# Editing an antibody Fv against a DUF3788 family protein

The target was a DUF3788 family protein from Eubacteriales.

Target sequence: MSTDACQNVESAEENEVLRAWKLHMEQVKNQPENLNAELLWQVLCELQKIPFYTVKGIQFTYSIRGYEMFVDRKEKSITQATVLLSAQRVLEKQNQGIAITGPKKIGTFGASYLYPIFRQIGLISVE

Starting Fv, with heavy (H:) and light (L:) chains each numbered sequentially: VH: QVQLVQSGAEVKKPGASVKVSCKASGYTFTQVDYNWVRQAPGQGLEWMGDINPKNGNTQYDKKFQGRVTMTRDTSISTAYMELSRLRSDDTAVYYCARMQKNLILGDDFDVWGQGTTVTVSS VL: DIQMTQSPSFLSASVGDRVTITCRASQGVRFNLAWYQQKPEKAPKRLIYAADLLDSGVPSRFSGSGSGTEFTLTISSLQPEDFATYYCQQSFSRPFTFGQGTKLEIK

Predicted starting complex, target first:
């Protein structure tokens, strides 16, 4: 039995997930402890196979299978736990006034790829 | 406070070049991309290009390809736009704007410089 | 390139009126649409991003709607400080193109 959030998304539901994320990010900026992990994972599922770019400008994509993220330029997957930890850390640091200026400020496995993804979904922003 | 401050007005002759500066303050310069937008007198807004300050990579509108060069100096938090082989229809106000990269919310311009008037006349 | 077409190009209205400005994209841009206000001799100021999210400090009388190819900016009760030129801008695909603008004038 699979509980993979990626299996139940349709075009109309895709729009609803992204719209829900828009609203969620506005709410969670000042309350990072309220980050909705399930919604975040659903958003990442919606953006599979979409091109992203590292800080150096190298294009990559990812896919999600089960609870793991597979980047097309990386052999080892990034677990959901690592992705969620990374997201929480980013929000907490930003709430403390610490700018997330690059992957090193995330400091987790796969940060080189998570940084541009988190920028593109608004987890990392400049005030 | 977050702001972008641009260099002062310029008067140029046709065939010359102009280089406009855009100094950022109140945030980490390299966290956002910098865009240049111009506005001819009585006209609308025209996107010229952008630069990623971390690596210096640029993308230009094809209308300006070959005449525009966008650069930055991270040590002084400043972006630059240089337009060469000026002609009278390059007379415009030139704006810099910062852009947070956001696939879901869009790559649009949350903070603008005050504008730099460039007048090209013989 | 994605063309952005605003209508109307000019709009004359009175304080207290409800006004609606439309913006049409030649191709789908999802939610990647911003609205800017520009007063004479001033830089544009972002009002709305992601089609319907108000920027910080923007009065609630401003609202945005739409997705894909059709978008609207609505001012529910026009105030004297709202007389300006309004631009939509898509940020889905480079070059990031603007509508031609809508000048909102006092009647």
């Amino acid at each position: 039995m699979s509980t993979d959030a990626c299996q139940n998304v349709e075009s109309a539901e895709e729009n609803e997930v992204l719209r829900a994320w828009k609203l969620h990010m506005e709410q969670v900026k000042n309350q990072p402890e309220n980050l909705n992990a399930e919604l975040l994972w659903q958003v990442l599922c919606e953006l599979q196979k979409i091109p992203f770019y590292t800080v150096k400008g190298i294009q990559f994509t990812y896919s999600i299978r089960g609870y793991e993220m597979f980047v097309d330029r990386k052999e080892k997957s990034i677990t959901q736990a690592t992705v969620l930890l990374s997201a929480q850390r980013v929000l907490e640091k930003q709430n403390q006034g610490i700018a997330i200026t690059g992957p090193k400020k995330i400091g987790t496995f796969g940060a080189s790829y998570l940084y541009p993804i988190f920028r593109q979904i608004g987890l990392i922003s400049v005030e | 406070q977050v702001q972008l401050v641009q260099s002062g007005a310029e008067v140029k002759k046709p065939g010359a070049s102009v280089k406009v500066s855009c100094k950022a303050s109140g945030y980490t310069f390299t966290q956002v991309d910098y865009n240049w937008v111009r506005q001819a007198p009585g006209q609308g807004l025209e996107w010229m290009g952008d630069i990623n300050p971390k690596n210096g990579n640029t993308q230009y509108d094809k209308k300006f390809q070959g005449r525009v060069t966008m650069t930055r100096d991270t040590s002084i938090s400043t972006a630059y736009m240089e337009l060469s082989r000026l002609r009278s229809d390059d007379t415009a106000v030139y704006y810099c704007a910062r852009m947070q990269k956001n696939l879901i919310l869009g790559d649009d311009f949350d903070v603008w410089g005050q504008g730099t008037t460039v007048t090209v006349s013989s | 390139d994605i063309q952005m077409t605003q209508s109307p190009s000019f709009l004359s209205a009175s304080v207290g009126d409800r006004v609606t400005i439309t913006c049409r994209a030649s191709q789908g841009v999802r939610f990647n649409l911003a609205w800017y206000q520009q007063k004479p001799e001033k830089a544009p100021k972002r009002l709305i991003y992601a089609a319907d999210l108000l920027d910080s400090g923007v009065p609630s009388r401003f609202s945005g709607s739409g997705s894909g190819t059709e978008f609207t900016l609505t001012i529910s009760s026009l105030q004297p400080e709202d007389f300006a030129t309004y631009y939509c801008q898509q940020s889905f695909s480079r070059p990031f193109t603007f509508g031609q603008g809508t000048k909102l004038e006092i009647k």

Every structure was predicted, and every effect rests on a computed assessment of the interface rather than on a measurement.

## H:Gln31 to Val and H:Leu105 to Gln

The starting Fv served as the first baseline. In CDR-H1, H:Gln31 lay against target Val126 and hydrogen-bonded through its backbone to target Arg119, while H:Leu105 in CDR-H3 rested on target Lys22. Changing them to Val and Gln, respectively, was predicted to be deleterious, and the baseline stood.

The candidate could not be placed reliably on the target. A shorter, branched side chain at H:31 or a polar one at H:105 may have packed less well, but their effects could not be separated.

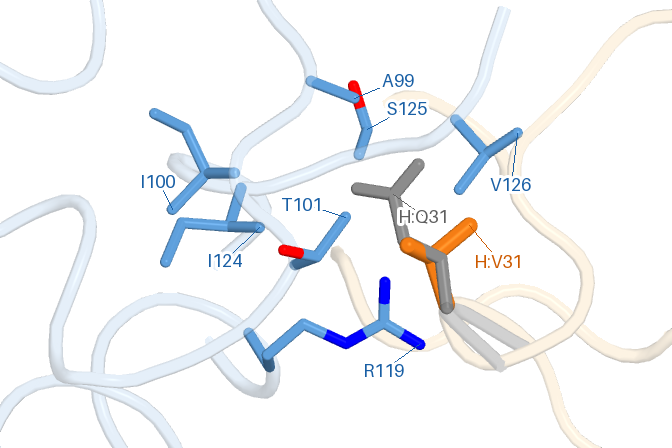
H:Gln31 to Val is overlaid on the baseline pose, with the old side chain gray, the new one orange, and target residues including Ile100, Thr101, Arg119 and Val126 blue. Throughout, dashed lines are the polar contacts of just the one model drawn; the text counts only contacts that most of the models share.

## H:Val32 to Leu and L:Asp52 to Gln

This candidate put Leu in place of H:Val32, which touched target Val126, and Gln in place of L:Asp52, which formed a salt bridge from CDR-L2 to target Lys22. The pair was predicted to be strongly deleterious and was dropped.

No dependable pose emerged. Gln lacks the charge needed for a salt bridge, and Leu may have crowded target Val126, so either edit could have been responsible.

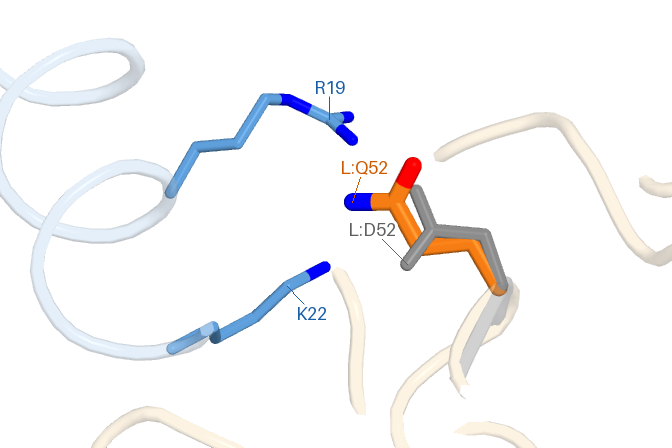
L:Asp52 to Gln is overlaid on the baseline pose beside target Arg19 and Lys22.

## H:Met99 to Arg

H:Met99 in CDR-H3 had no consistent contact with the target. Its replacement by Arg was predicted to be deleterious, so Met stayed.

The binding mode became uncertain, and direct contacts did not explain why. A charge here may have disturbed the shape of the loop.

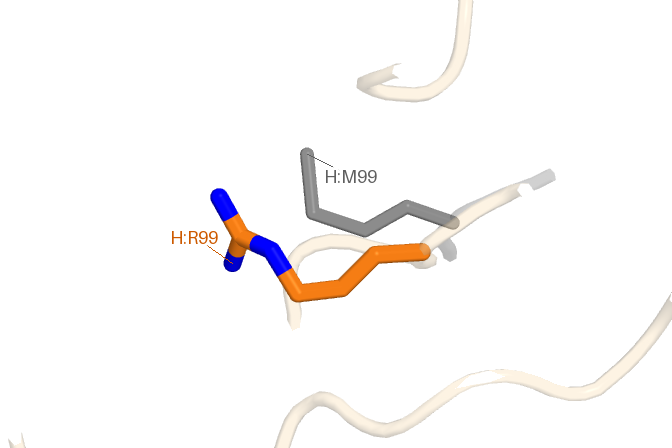
H:Met99 to Arg is shown with no target residue near enough to draw.

## L:Tyr49 to Val

The framework residue L:Tyr49 hydrogen-bonded to target Glu26. Val at this position was predicted to be deleterious and was not kept.

Although the new pose was unresolved, Val is short and has no hydroxyl, so it probably left that helical glutamate without its partner. Framework residues can belong to an interface just as CDR residues do.

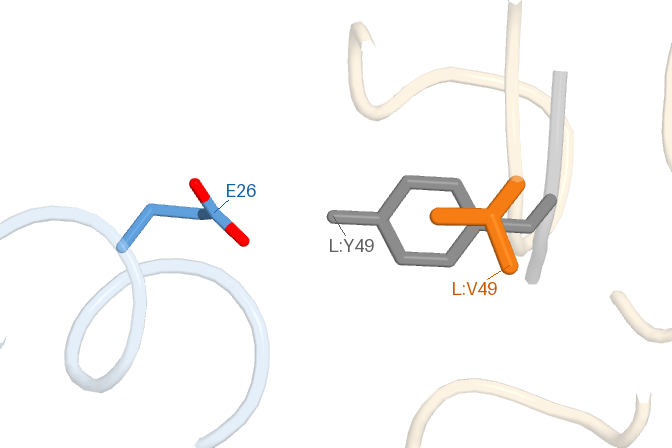
L:Tyr49 to Val appears next to target Glu26.

## H:Gln31 to Asp

Here H:Gln31, with its packing on target Val126 and its backbone bond to target Arg119, was changed to Asp. The predicted effect was deleterious, leaving the baseline unchanged.

No trustworthy contacts could be assigned. Since Asp can make the same backbone bond, the likelier cause was its shorter reach or its charge beside the nonpolar valine.

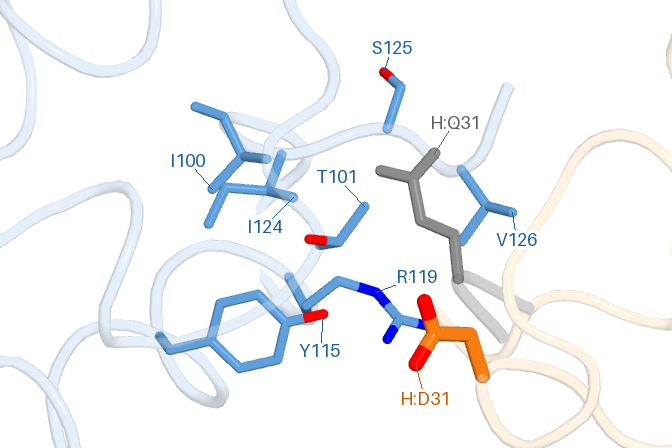
H:Gln31 to Asp is drawn among target Ile100, Thr101, Tyr115, Arg119 and Val126.

## H:Asp107 to Tyr

H:Asp107 in CDR-H3 made no lasting contact with the target. The edit to Tyr was predicted to be strongly beneficial, and this candidate became the baseline.

H:Tyr107 hydrogen-bonded to target Gln120, a helical residue already held by H:Leu103. Elsewhere, L:Phe31 gained contact with target Leu18, while H:Ile104 and L:Ala50 stopped packing against target Lys22. The longer side chain plausibly spanned a gap that Asp could not, although removing a charge or shifting the neighboring contacts may also have helped.

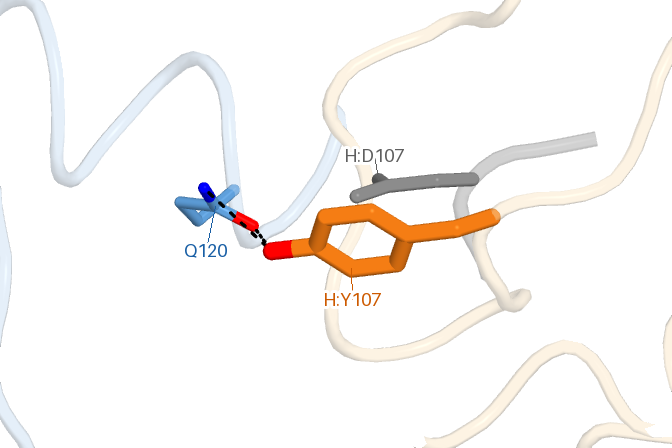
H:Asp107 to Tyr is shown with target Gln120.

## L:Leu53 to Ser

L:Leu53 in CDR-L2 leaned on target Lys22. Exchanging it for Ser was predicted to be strongly deleterious, and Leu was retained.

The candidate had no well-defined pose. Lysine carries a long hydrocarbon stem beneath its charged tip, and Leu probably covered that stem in a way that small, polar Ser could not.

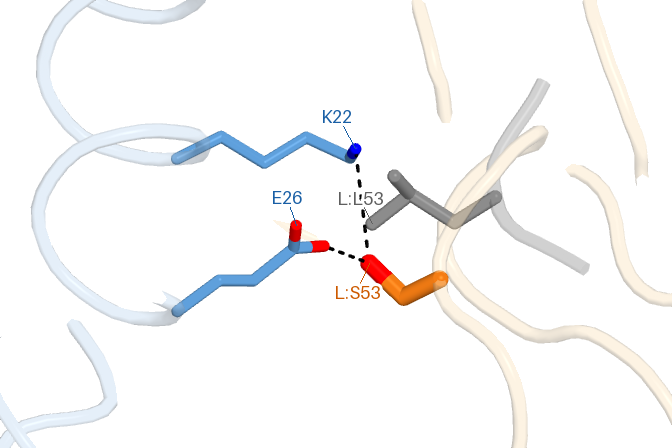
L:Leu53 to Ser appears beside target Lys22 and Glu26.

## H:Arg98 to Trp and L:Leu53 to Asp

In the baseline, H:Arg98 at the base of CDR-H3 hydrogen-bonded to the backbone of target Glu127, and L:Leu53 lay against target Lys22. Trp at the first position with Asp at the second was predicted to be strongly deleterious. Neither was carried forward.

The complex could not be modelled with confidence. Asp, like Ser, would remove nonpolar cover from the lysine despite its complementary charge, but bulky Trp could also have done harm by displacing the arginine's bond.

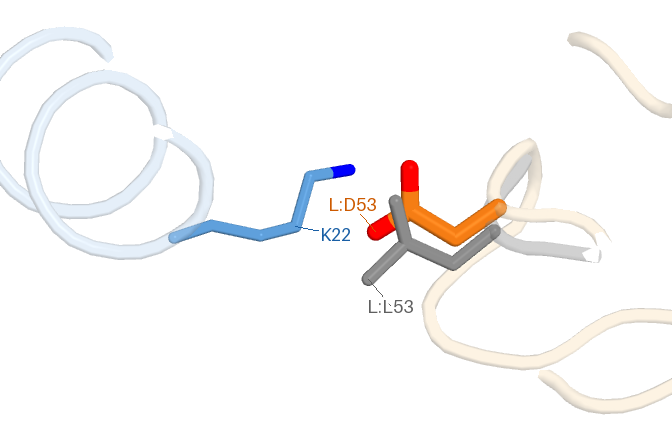
L:Leu53 to Asp is overlaid on the baseline pose near target Lys22.

## L:Phe31 to Tyr

From CDR-L1, L:Phe31 lay along a helical face formed by target Asn15, Leu18, Arg19 and Lys22. Conversion to Tyr was predicted to be strongly deleterious, so the baseline held.

No reliable pose was obtained. Because Tyr adds only a hydroxyl, the ring probably occupied a snug site with no room or no partner for that group.

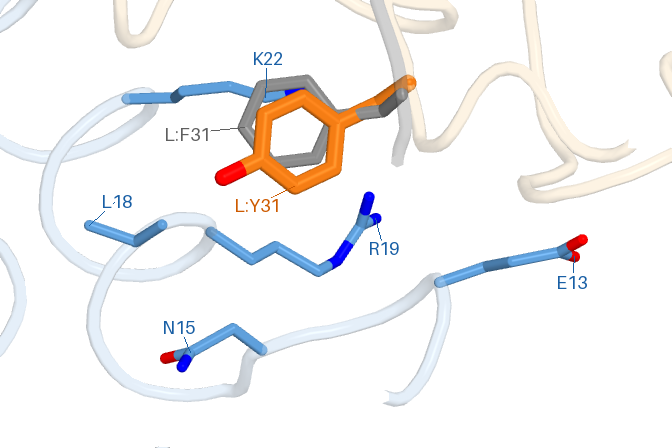
L:Phe31 to Tyr is drawn with target Glu13, Asn15, Leu18, Arg19 and Lys22.

## H:Asn55 to Leu

H:Asn55 in CDR-H2 hydrogen-bonded to the backbone of target Val55 and touched target Lys56. Leu was predicted to be beneficial here and joined H:Tyr107 in the baseline.

The hydrogen bond disappeared, and Leu settled against target Lys56 and Gly57, where a loop meets a strand. The broader packing likely outweighed the bond, since polar groups must give up water to pair with each other and often gain little overall.

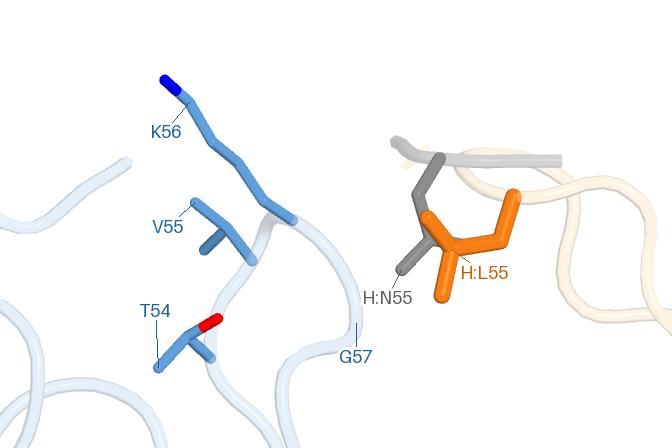
H:Asn55 to Leu is shown against target Thr54, Val55, Lys56 and Gly57.

## H:Asn102 to Tyr

H:Asn102 in CDR-H3 only grazed the target stretch from Arg119 to Gly122. The Tyr edit was predicted to be strongly deleterious and was discarded.

The pose was uncertain, and such faint original contacts did not account for so large an effect. The ring may have lacked room, or Asn may have supported a particular turn of the loop.

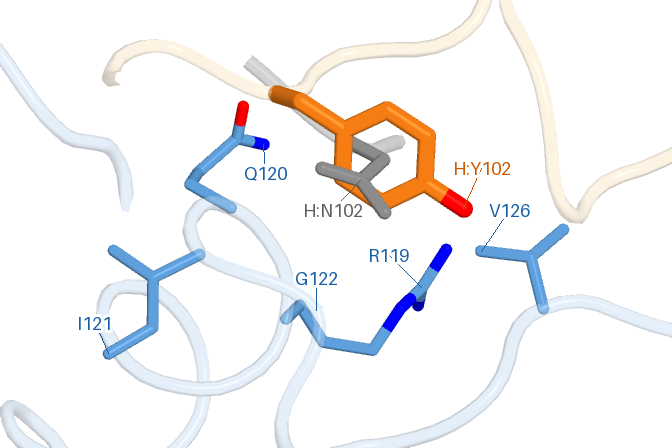
H:Asn102 to Tyr appears near target Arg119, Gln120, Ile121, Gly122 and Val126.

## H:Gln31 to Asp and H:Leu103 to Lys

By now H:Gln31 also hydrogen-bonded to the backbone of target Ile100 and touched target Thr101, alongside its earlier contacts. H:Leu103 packed against target Leu47 and Gln120 and bonded to the latter through its backbone. Changing them to Asp and Lys, respectively, was predicted to be strongly deleterious, and the baseline remained.

No convincing pose was found. Asp had been unfavorable alone on an earlier baseline, and Lys may have added the cost of a charge beside target Leu47, though its share was not isolated.

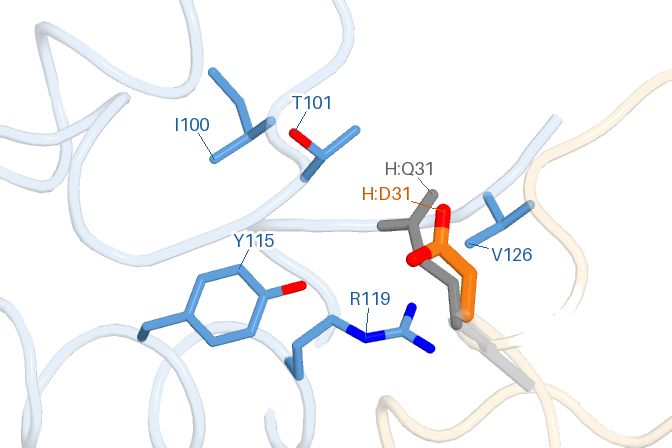
H:Gln31 to Asp is overlaid on the baseline pose among target Ile100, Thr101, Tyr115, Arg119 and Val126.

## H:Asn102 to Asp and L:Ala50 to Gly

Asp replaced H:Asn102, which skimmed target Arg119 through Gly122, and Gly replaced L:Ala50, whose backbone hydrogen-bonded to target Lys22. Together they were predicted to be strongly deleterious, and both were set aside.

The edited residues kept their contacts, but H:Ile104 lost a backbone bond to target Gln120, and L:Phe31 lost contact with target Leu18. The new charge or the flexibility of Gly may therefore have acted indirectly, by shifting neighboring parts of the binder.

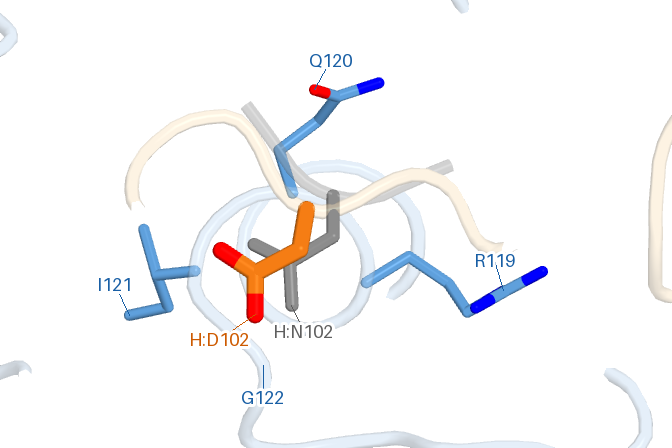
H:Asn102 to Asp is drawn beside target Arg119, Gln120, Ile121 and Gly122.

## H:Lys101 to Asn and H:Leu103 to Tyr

Both H:Lys101 and H:Leu103 hydrogen-bonded through their backbones to target Gln120, and H:Leu103 also packed against it and target Leu47. The combination of Asn at H:101 and Tyr at H:103 was predicted to be beneficial, and both entered the baseline.

H:Tyr103 preserved the leucine's contacts and also reached target Ile50, while H:Asn101 made a backbone bond to target Gln120. Fuller coverage of the hydrophobic patch was a plausible reason, but neither edit was tested alone.

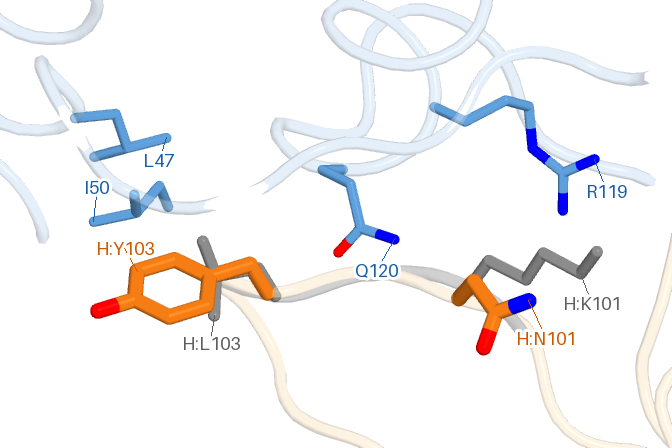
H:Leu103 to Tyr and H:Lys101 to Asn are shown with target Leu47, Ile50, Arg119 and Gln120.

## H:Asn101 to Glu and H:Asn102 to Gln

H:Asn101, backbone-bonded to target Gln120, became Glu, and H:Asn102, lightly touching target Arg119 through Gly122, became Gln. This pairing was predicted to be deleterious, so both asparagines stayed.

H:Glu101 lost the bond and merely brushed target Arg119 and Gln120. H:Gln102 still made only faint contacts, while H:Gln100 gained contact with target Ser125. One or both edits may have shifted the loop, trading a useful bond for less valuable packing.

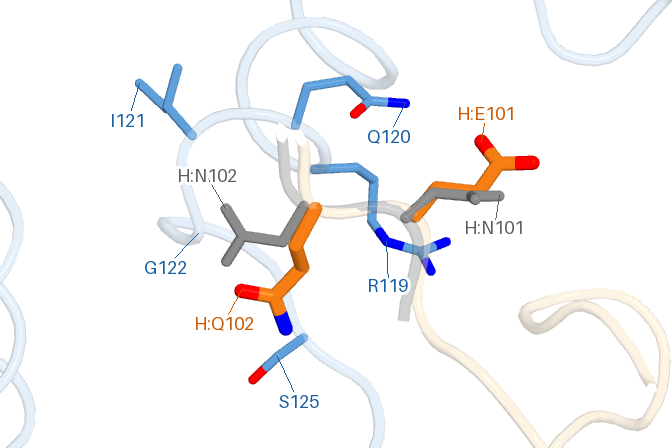
H:Asn101 to Glu and H:Asn102 to Gln appear with target Arg119 through Gly122 and Ser125.

## H:Lys54 to Arg and H:Tyr103 to Pro

H:Lys54 in CDR-H2 touched target Val55, while H:Tyr103 covered target Leu47, Ile50 and Gln120 and bonded to the glutamine through its backbone. Their replacement by Arg and Pro, respectively, was predicted to be strongly deleterious and was not adopted.

The candidate's placement was unreliable. Pro lacks a backbone NH and restricts loop shape, so it could have disrupted both bonding and packing, although Arg may have contributed.

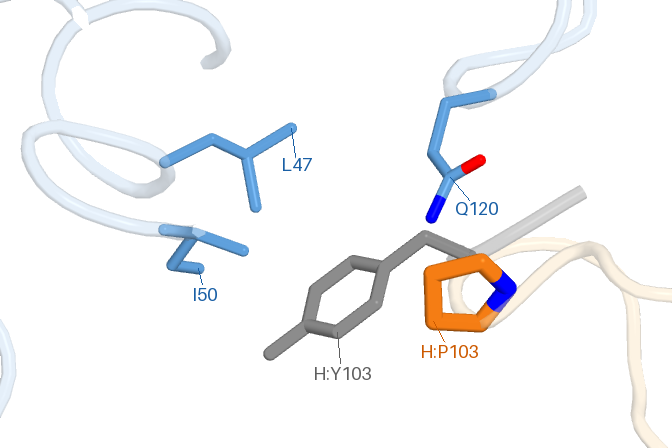
H:Tyr103 to Pro is drawn near target Leu47, Ile50 and Gln120.

## The resulting design

The best design carried H:Asn55 to Leu, H:Lys101 to Asn, H:Leu103 to Tyr and H:Asp107 to Tyr. Together these were predicted to be strongly beneficial relative to the start, with a confidently modelled interface.

Final Fv: VH: QVQLVQSGAEVKKPGASVKVSCKASGYTFTQVDYNWVRQAPGQGLEWMGDINPKLGNTQYDKKFQGRVTMTRDTSISTAYMELSRLRSDDTAVYYCARMQNNYILGYDFDVWGQGTTVTVSS VL: DIQMTQSPSFLSASVGDRVTITCRASQGVRFNLAWYQQKPEKAPKRLIYAADLLDSGVPSRFSGSGSGTEFTLTISSLQPEDFATYYCQQSFSRPFTFGQGTKLEIK

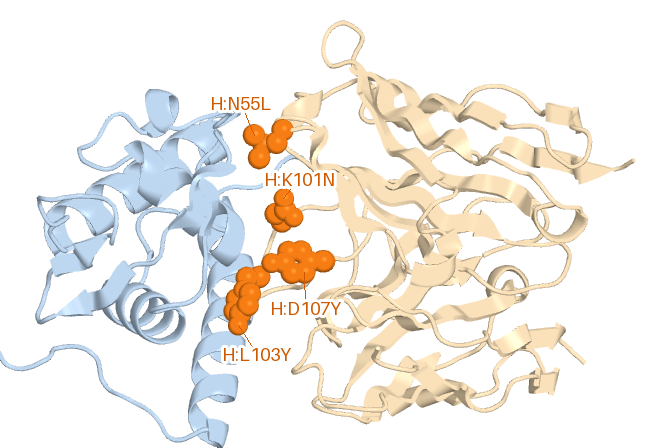
The whole complex shows the target in pale blue and the binder in pale orange, with side chains that differ from the start as orange spheres.

## What the target wants from a binder

The predictions favored a CDR-H3 built around target Gln120, with backbone bonds from H:Asn101, H:Tyr103 and H:Ile104 and a long hydrogen-bonding side chain at H:107. Large nonpolar surfaces suited the surroundings: H:Tyr103 covered target Leu47 and Ile50, and H:Ile104 met target Leu18, Trp21 and Ile121.

Along the target helix bearing Lys22, they favored a plain aromatic ring at L:31, an aliphatic side chain at L:53, and Tyr at L:49 to reach target Glu26. L:Asp52 paired with the lysine's charge while H:Leu105 packed against it. Elsewhere, H:Tyr27, H:Gln31, H:Val32 and H:Gln100 surrounded target Val126, with long, neutral Gln preferred at H:31, and hydrophobic Leu was preferred at H:55 against target Lys56 and Gly57.

The predictions argued against small polar residues at L:53, an added hydroxyl at L:31, Asp at H:31 and Arg at H:99. Every candidate that replaced H:Asn102 fared worse despite that residue's faint contacts. Lys or Pro at H:103 and loss of the charge at L:52 also looked risky, though that evidence came only from paired edits.